Substitutions in a minibinder directed against 4-carboxymuconolactone decarboxylase

The target was a bacterial 4-carboxymuconolactone decarboxylase, with the sequence: MSKYEAGLEKLMEYTLSDNKDVPSHLKISEDLESIAPDVGKYIIEFAYGDIYSRSGLTNQQRALITISSLVTQGTEPQLELHINTGLTAGLTEKEIVEAIIHLIPYTGFPRVLNALEVAKRVFTMRTEE

The starting design was a helical minibinder of 63 residues: SEEALDRLNRTVLRLLRRAMNGNPPQIDEVIREVQRLIAEEPDDAHRRILQIALRMVQQIRAQ

Folding the sequences together gives this model.
Amino acid sequence: MSKYEAGLEKLMEYTLSDNKDVPSHLKISEDLESIAPDVGKYIIEFAYGDIYSRSGLTNQQRALITISSLVTQGTEPQLELHINTGLTAGLTEKEIVEAIIHLIPYTGFPRVLNALEVAKRVFTMRTEE
Amino acid sequence: SEEALDRLNRTVLRLLRRAMNGNPPQIDEVIREVQRLIAEEPDDAHRRILQIALRMVQQIRAQ
């Protein structure tokens, strides 16, 4: 099985949301096609087909690690996407909130408060669907 | 080839995006398009990729 095939299989486990207003890797890849057409392929092959497909962590564990990194970096558009993929992978809203709160001693209140607002927005969008 | 895979990747991503944004009749159009591409694809590996895309679109449709 090619890295591309493995990547599509893994991506299905994280990204398929029926909420059209929530960002997705597919939307990002489409938006960038005119200037960086290979980025969508790199996301599928390398991120999902290679890194995400390694053994030793569950999809939910990987989602928590990703969320933690993005909260700390303050990259909120990507955080919104990955909170959504975390929910699709089976994380609960409570687990996501607790993971974000856990970061207070390591990244401080401003990053965490911003991240909780992002999480609240994602939860609201998915409930309204 | 690398060029053929690049074209396939762009096609797959476009079709998945259309399905995610579509209403049921629009998703049904995407299903038919992917089925046609599968029928026309001579390369075994590329056909398997299209079959995965079909399953993804069908999952979107079932939601």

The site was mostly helical and combined hydrophobic target residues (Tyr4, Leu8, Met12, Leu16 and Leu26) with charged ones, including Glu5, Glu9, Glu30, Glu33 and Lys41. Helix 1 of the binder ran past Tyr4 and Lys41 toward Leu26 and Glu30, while helix 3 followed the target from Tyr4 to Leu16. All structures and binding effects described here came from calculation rather than experiment.

Trial 1 introduced R55Y+M56L into helix 3, and predicted binding was weaker. Binder Arg55 had formed a salt bridge with target Glu9, and binder Met56 had rested against target Met12 and Leu16. The variant could not be placed reliably, so loss of the charge pair and a poorer fit of branched leucine were only possible explanations. The starting design remained the running best.

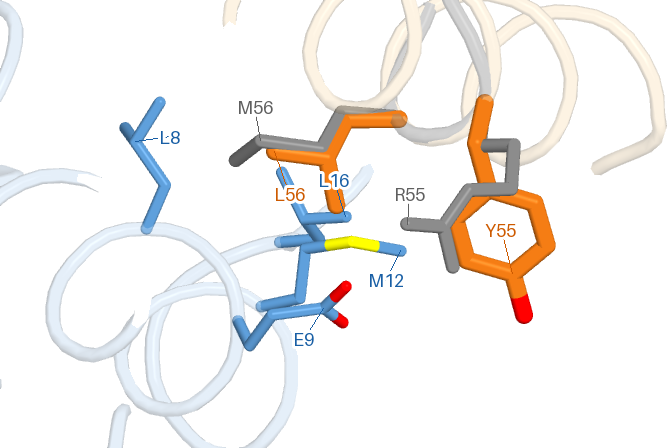
R55Y+M56L overlaid on the earlier pose near target Leu8, Glu9, Met12 and Leu16, with old side chains in gray, new ones in orange and target residues in blue. In every panel, a dashed line is a polar contact in that particular model; the text follows the consensus of the predictions, so the two can differ.

Trial 2, N9T+R17E, left the ranking about the same and was not kept. In helix 1, Thr9 retained a hydrogen bond to target Tyr4, now involving backbone, but lacked the contact Asn9 had made with target Lys41. Glu17 gave up the salt bridge to target Glu30 and approached the similarly charged Glu33. New hydrogen bonds from binder Glu17 and Asn21 to Glu30 may have offset these costs.

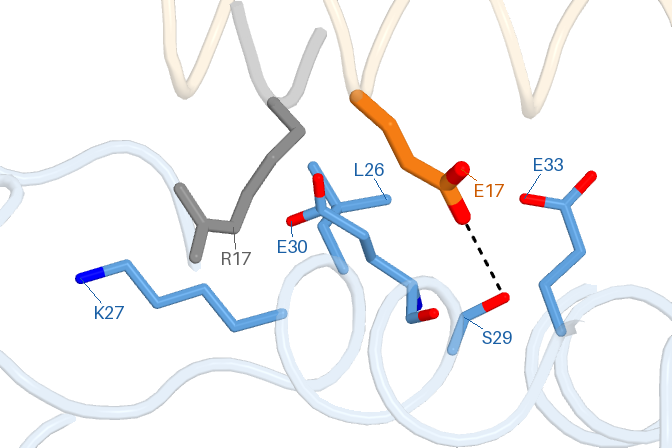
R17E beside target Leu26, Lys27, Glu30 and Glu33.

With N9H+A45L, trial 3 ranked higher and became the running best. Binder His9 preserved the hydrogen bond to target Tyr4 and the packing against Tyr4 and Lys41. In helix 3, Ala45 had scarcely reached target Glu5, whereas the longer leucine lay against both Ser2 and Glu5. Either larger side chain could have filled the interface better, and their contributions were not separated.

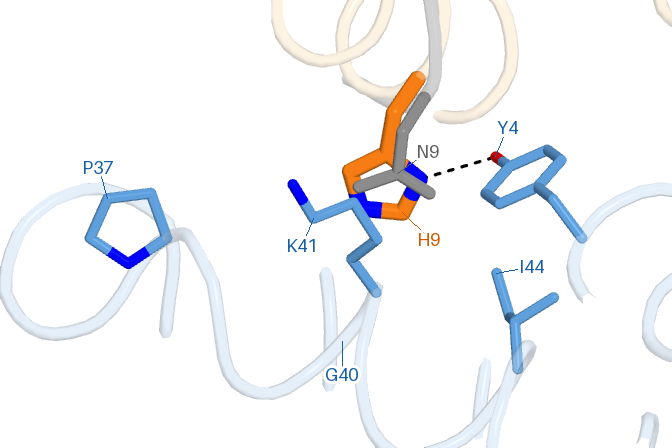
N9H among target Tyr4, Gly40, Lys41 and Ile44.

M56E, in trial 4, was predicted to bind far worse and was discarded. Binder Met56 had contacted target Met12 and Leu16, and no dependable complex was obtained with glutamate. A carboxylate is costly to remove from water, and these hydrophobic neighbours probably offered nothing in return.

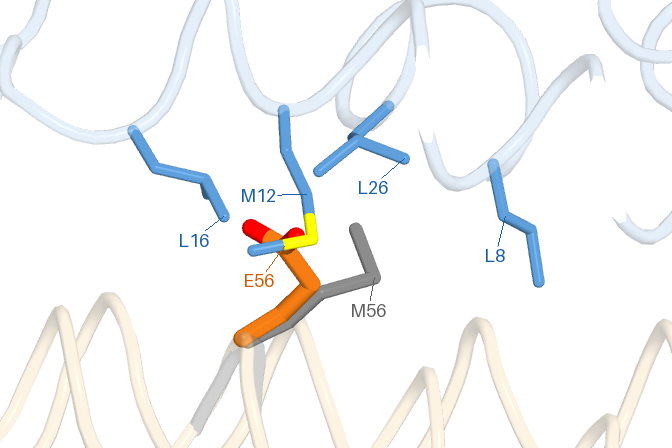
M56E overlaid on the earlier pose, with target Leu8, Met12, Leu16 and Leu26.

Trial 5 combined H9W+R17F, with a strongly negative predicted effect. The substitutions replaced the binder's hydrogen-bond partner for target Tyr4 and its salt-bridge partner for target Glu30. The bulky rings may not have fitted along helix 1, but the variant's position was too uncertain to assign blame to either. Neither was retained.

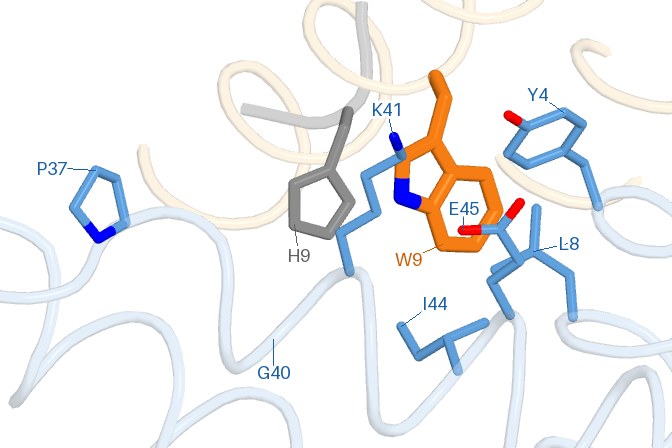
H9W surrounded by target Tyr4, Leu8, Gly40, Lys41 and Ile44.

In trial 6, I52F ranked far below the running best. Binder Ile52, in helix 3, had sat among target Glu5, Leu8 and Glu9, and the phenylalanine variant had no well-defined binding mode. Because both side chains are hydrophobic, the result suggested a limit on size or shape against this target helix.

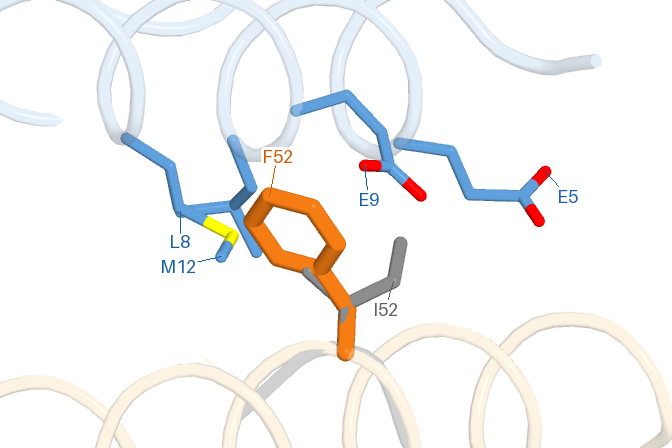
I52F superimposed on the earlier pose, with target Glu5, Leu8, Glu9 and Met12.

Predicted binding was essentially unchanged by R10K+Q59M in trial 7, and the pair was set aside. Binder Arg10 had formed a salt bridge with target Glu33, which lysine only grazed, and the bridge from binder Glu2 to target Lys41 also disappeared. Met59 met target Leu16 as glutamine had. The effects may have been small or may have cancelled.

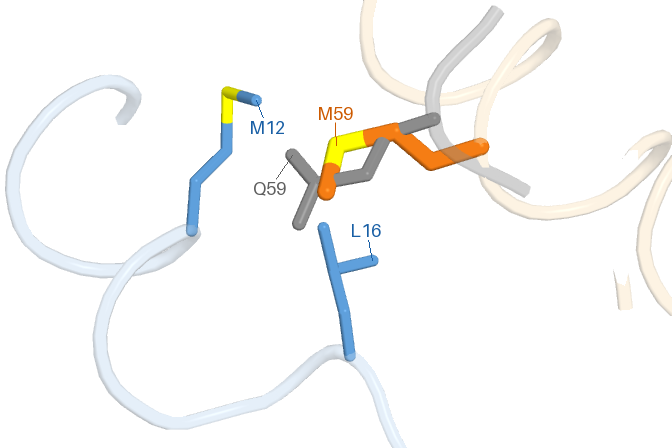
Q59M next to target Met12 and Leu16.

Trial 8, I52H+M56Y, greatly underperformed in silico and was rejected. Binder Ile52 and Met56 had together covered target Glu5, Leu8, Glu9, Met12 and Leu16. No trustworthy arrangement emerged for their replacements. As in earlier trials at these positions, the surface seemed to suit the original side chains, here in preference to rigid, more polar rings.

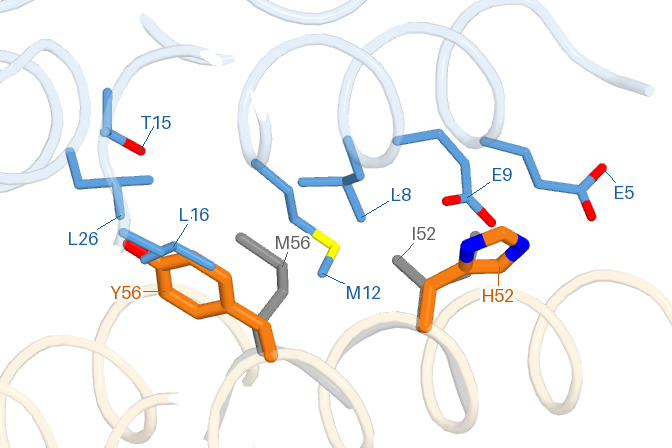
I52H+M56Y overlaid on the earlier pose near target Glu5, Leu8, Glu9, Met12 and Leu16.

L13I strengthened predicted binding in trial 9 and was carried forward. In helix 1, Leu13 had contacted target Ser29, while isoleucine reached both Ser29 and Glu30. Binder Arg17 also regained a contact with target Leu26, and binder Gln63 met target Ser17, although the bridge from Glu2 to target Lys41 was lost. Leucine and isoleucine are isomers, so the gain probably reflected the better fit of a branch nearer the backbone.

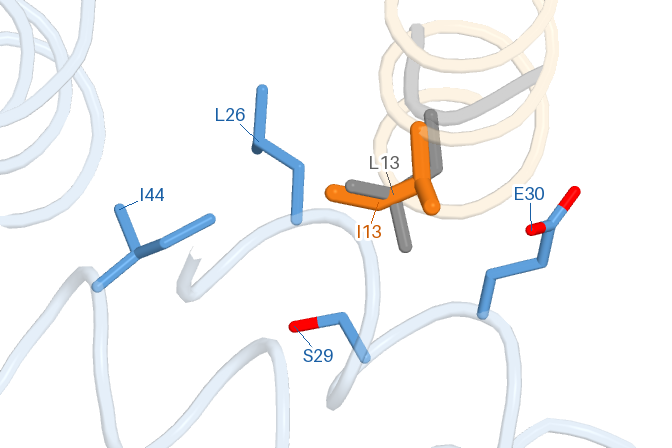
L13I with target Leu26, Ser29, Glu30 and Ile44.

Trial 10 tested L5V, which ranked lower and was dropped. Binder Leu5, early in helix 1, had made only glancing contact with target Tyr4 and Glu45, and valine merely brushed target Lys41. These contacts did not explain the result, though valine's lower helix propensity may have contributed.

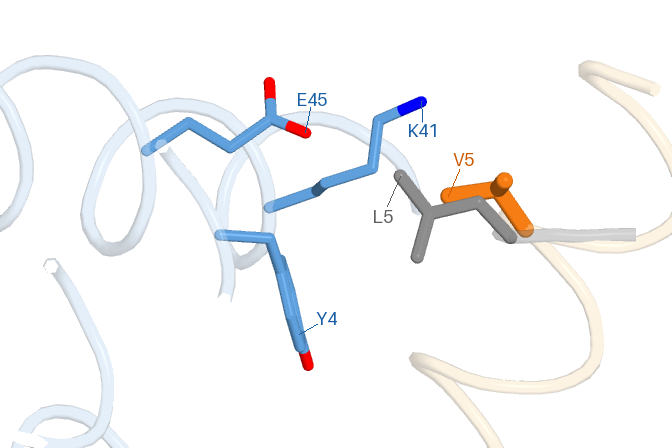
L5V near target Tyr4, Lys41 and Glu45.

In trial 11, R17M+N21R was predicted to bind better and became the running best. Binder Met17 kept arginine's packing against target Leu26, Lys27 and Glu30. The salt bridge to Glu30 passed to binder Arg21, one helical turn along, where asparagine had made no lasting contact. Sharing packing and charge pairing between two residues apparently outweighed the proximity of Arg21 to the positive Lys27, although neither substitution was tested alone. Binder Glu2 and Arg10 also recovered their bridges to target Lys41 and Glu33, respectively.

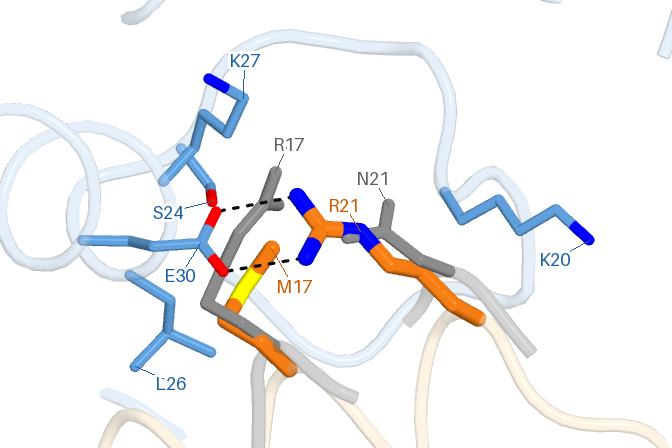
R17M+N21R alongside target Lys20, Leu26, Lys27 and Glu30.

The predicted effect of Q59Y in trial 12 was negative, so glutamine stayed. Both side chains, late in helix 3, lay against target Leu16. The larger ring gained no new partner, and the contacts gave no clear reason for the decline.

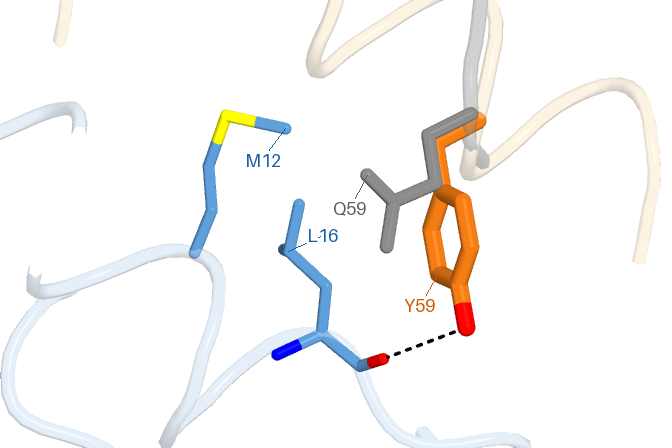
Q59Y beside target Met12 and Leu16.

Trial 13 introduced H9V, and predicted binding was far weaker. Binder His9 had packed against target Tyr4, Gly40 and Lys41, with hydrogen bonds to Tyr4 and the backbone of Lys41. Valine kept only the packing with Tyr4. This single substitution suggested that both the reach and the polar nitrogens of the imidazole ring mattered, and histidine was retained.

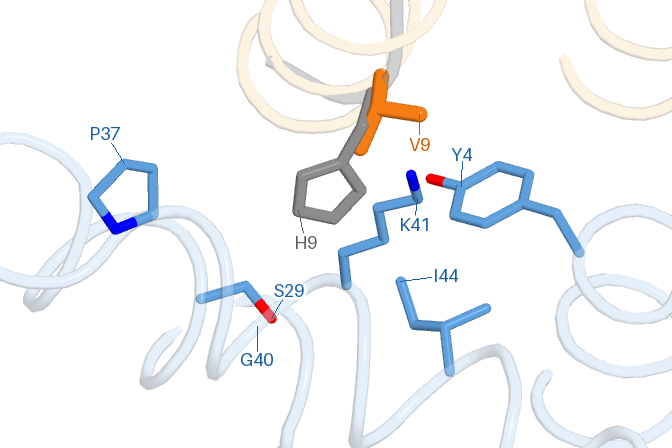
H9V among target Tyr4, Pro37, Gly40 and Lys41.

M20Q+I52V underperformed in silico in trial 14 and was not adopted. Binder position 20 stayed at the fringe of the interface with either residue. Val52 still touched target Leu8 and Glu9 but no longer Glu5, and binder Leu45 shifted from Glu5 to target Ser2. Valine may have been too short, although a cost from M20Q could not be excluded.

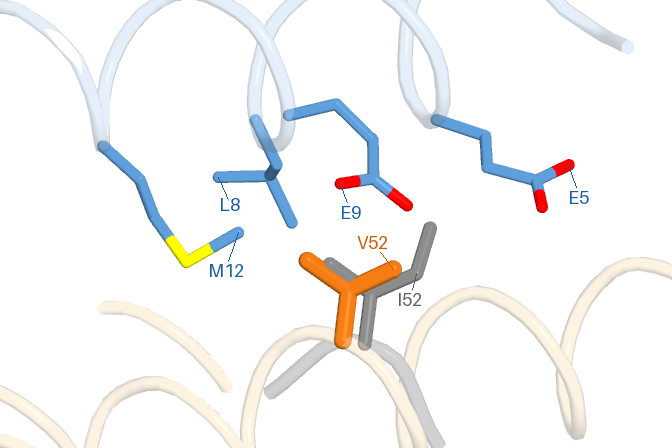
I52V with target Glu5, Leu8, Glu9 and Met12.

Trial 15, H46F, was predicted to bind worse and left the running best in place. Neither residue at this helix 3 position engaged the target consistently. Binder Leu5, Leu45 and Ile49 gained contacts with target Tyr4, Ser2 and Glu5, respectively, so the interface offered no evident explanation.

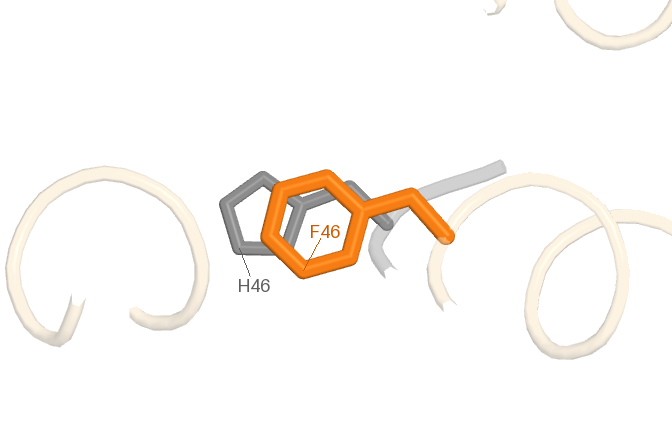
H46F, with no target residue close enough to be drawn.

In trial 16, H9Q+R10I ranked lower and was not kept. Binder Gln9 lay against target Tyr4 and Lys41 but made neither of histidine's hydrogen bonds. Ile10 still touched target Glu33 without pairing with its charge, a role taken up by binder Arg14. The missing hydrogen bonds were a plausible cause, consistent with H9V, but R10I may also have contributed.

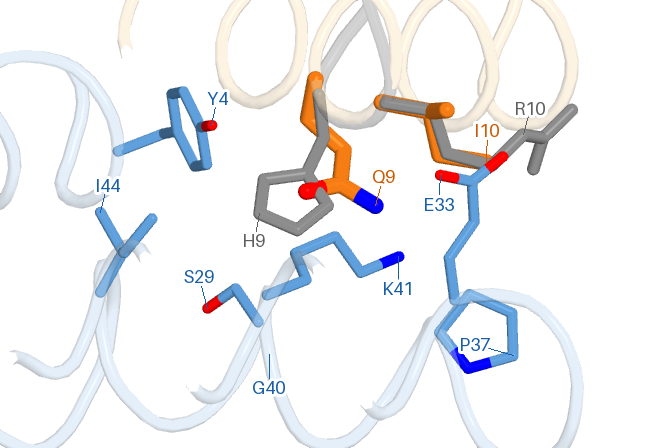
H9Q+R10I near target Tyr4, Glu33, Gly40 and Lys41.

The best design overall came from trial 11, carried N9H+L13I+R17M+N21R+A45L and had a confidently predicted interface. It ranked far above the starting design, and its sequence was: SEEALDRLHRTVIRLLMRAMRGNPPQIDEVIREVQRLIAEEPDDLHRRILQIALRMVQQIRAQ

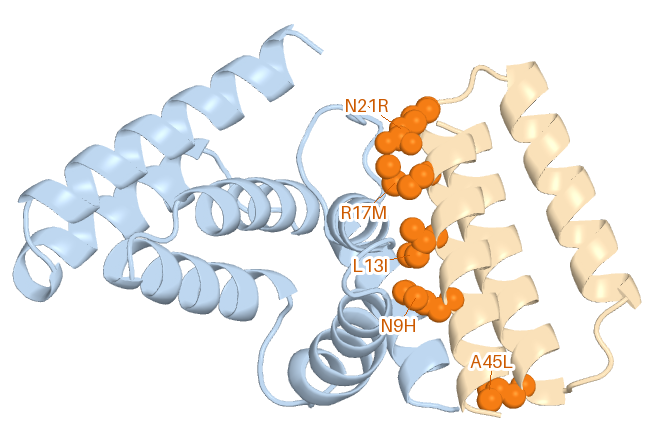
The whole final complex, with the target in pale blue, the binder in pale orange and side chains that differ from the start as orange spheres.

Taken together, the predictions favored close-fitting side chains on two binder helices. On helix 1, they favored histidine at position 9, hydrogen bonded to target Tyr4 and the Lys41 backbone, and isoleucine at position 13 against target Ser29 and Glu30. Met17 and Arg21 were favored as a pair, one covering target Leu26 and the other bridging to Glu30. On helix 3, Ile52 and Met56 were preferred over the hydrophobic strip of target Leu8, Met12 and Leu16, while Leu45 was supported only in combination with His9. Salt bridges bordered this core, from binder Arg10, Arg48 and Arg55 to target Glu33, Glu5 and Glu9, respectively, and from binder Glu2 and Asp6 to target Lys41, although none was tested in isolation.

The predictions weighed most clearly against a negative charge at binder position 56, an aromatic ring at 52 and a small nonpolar residue at 9. Valine at 5, phenylalanine at 46 and tyrosine at 59 carried lesser penalties. Added bulk or hydrophobicity was therefore no reliable route to stronger predicted binding, which appeared to depend on matching the local shape and polarity of the target.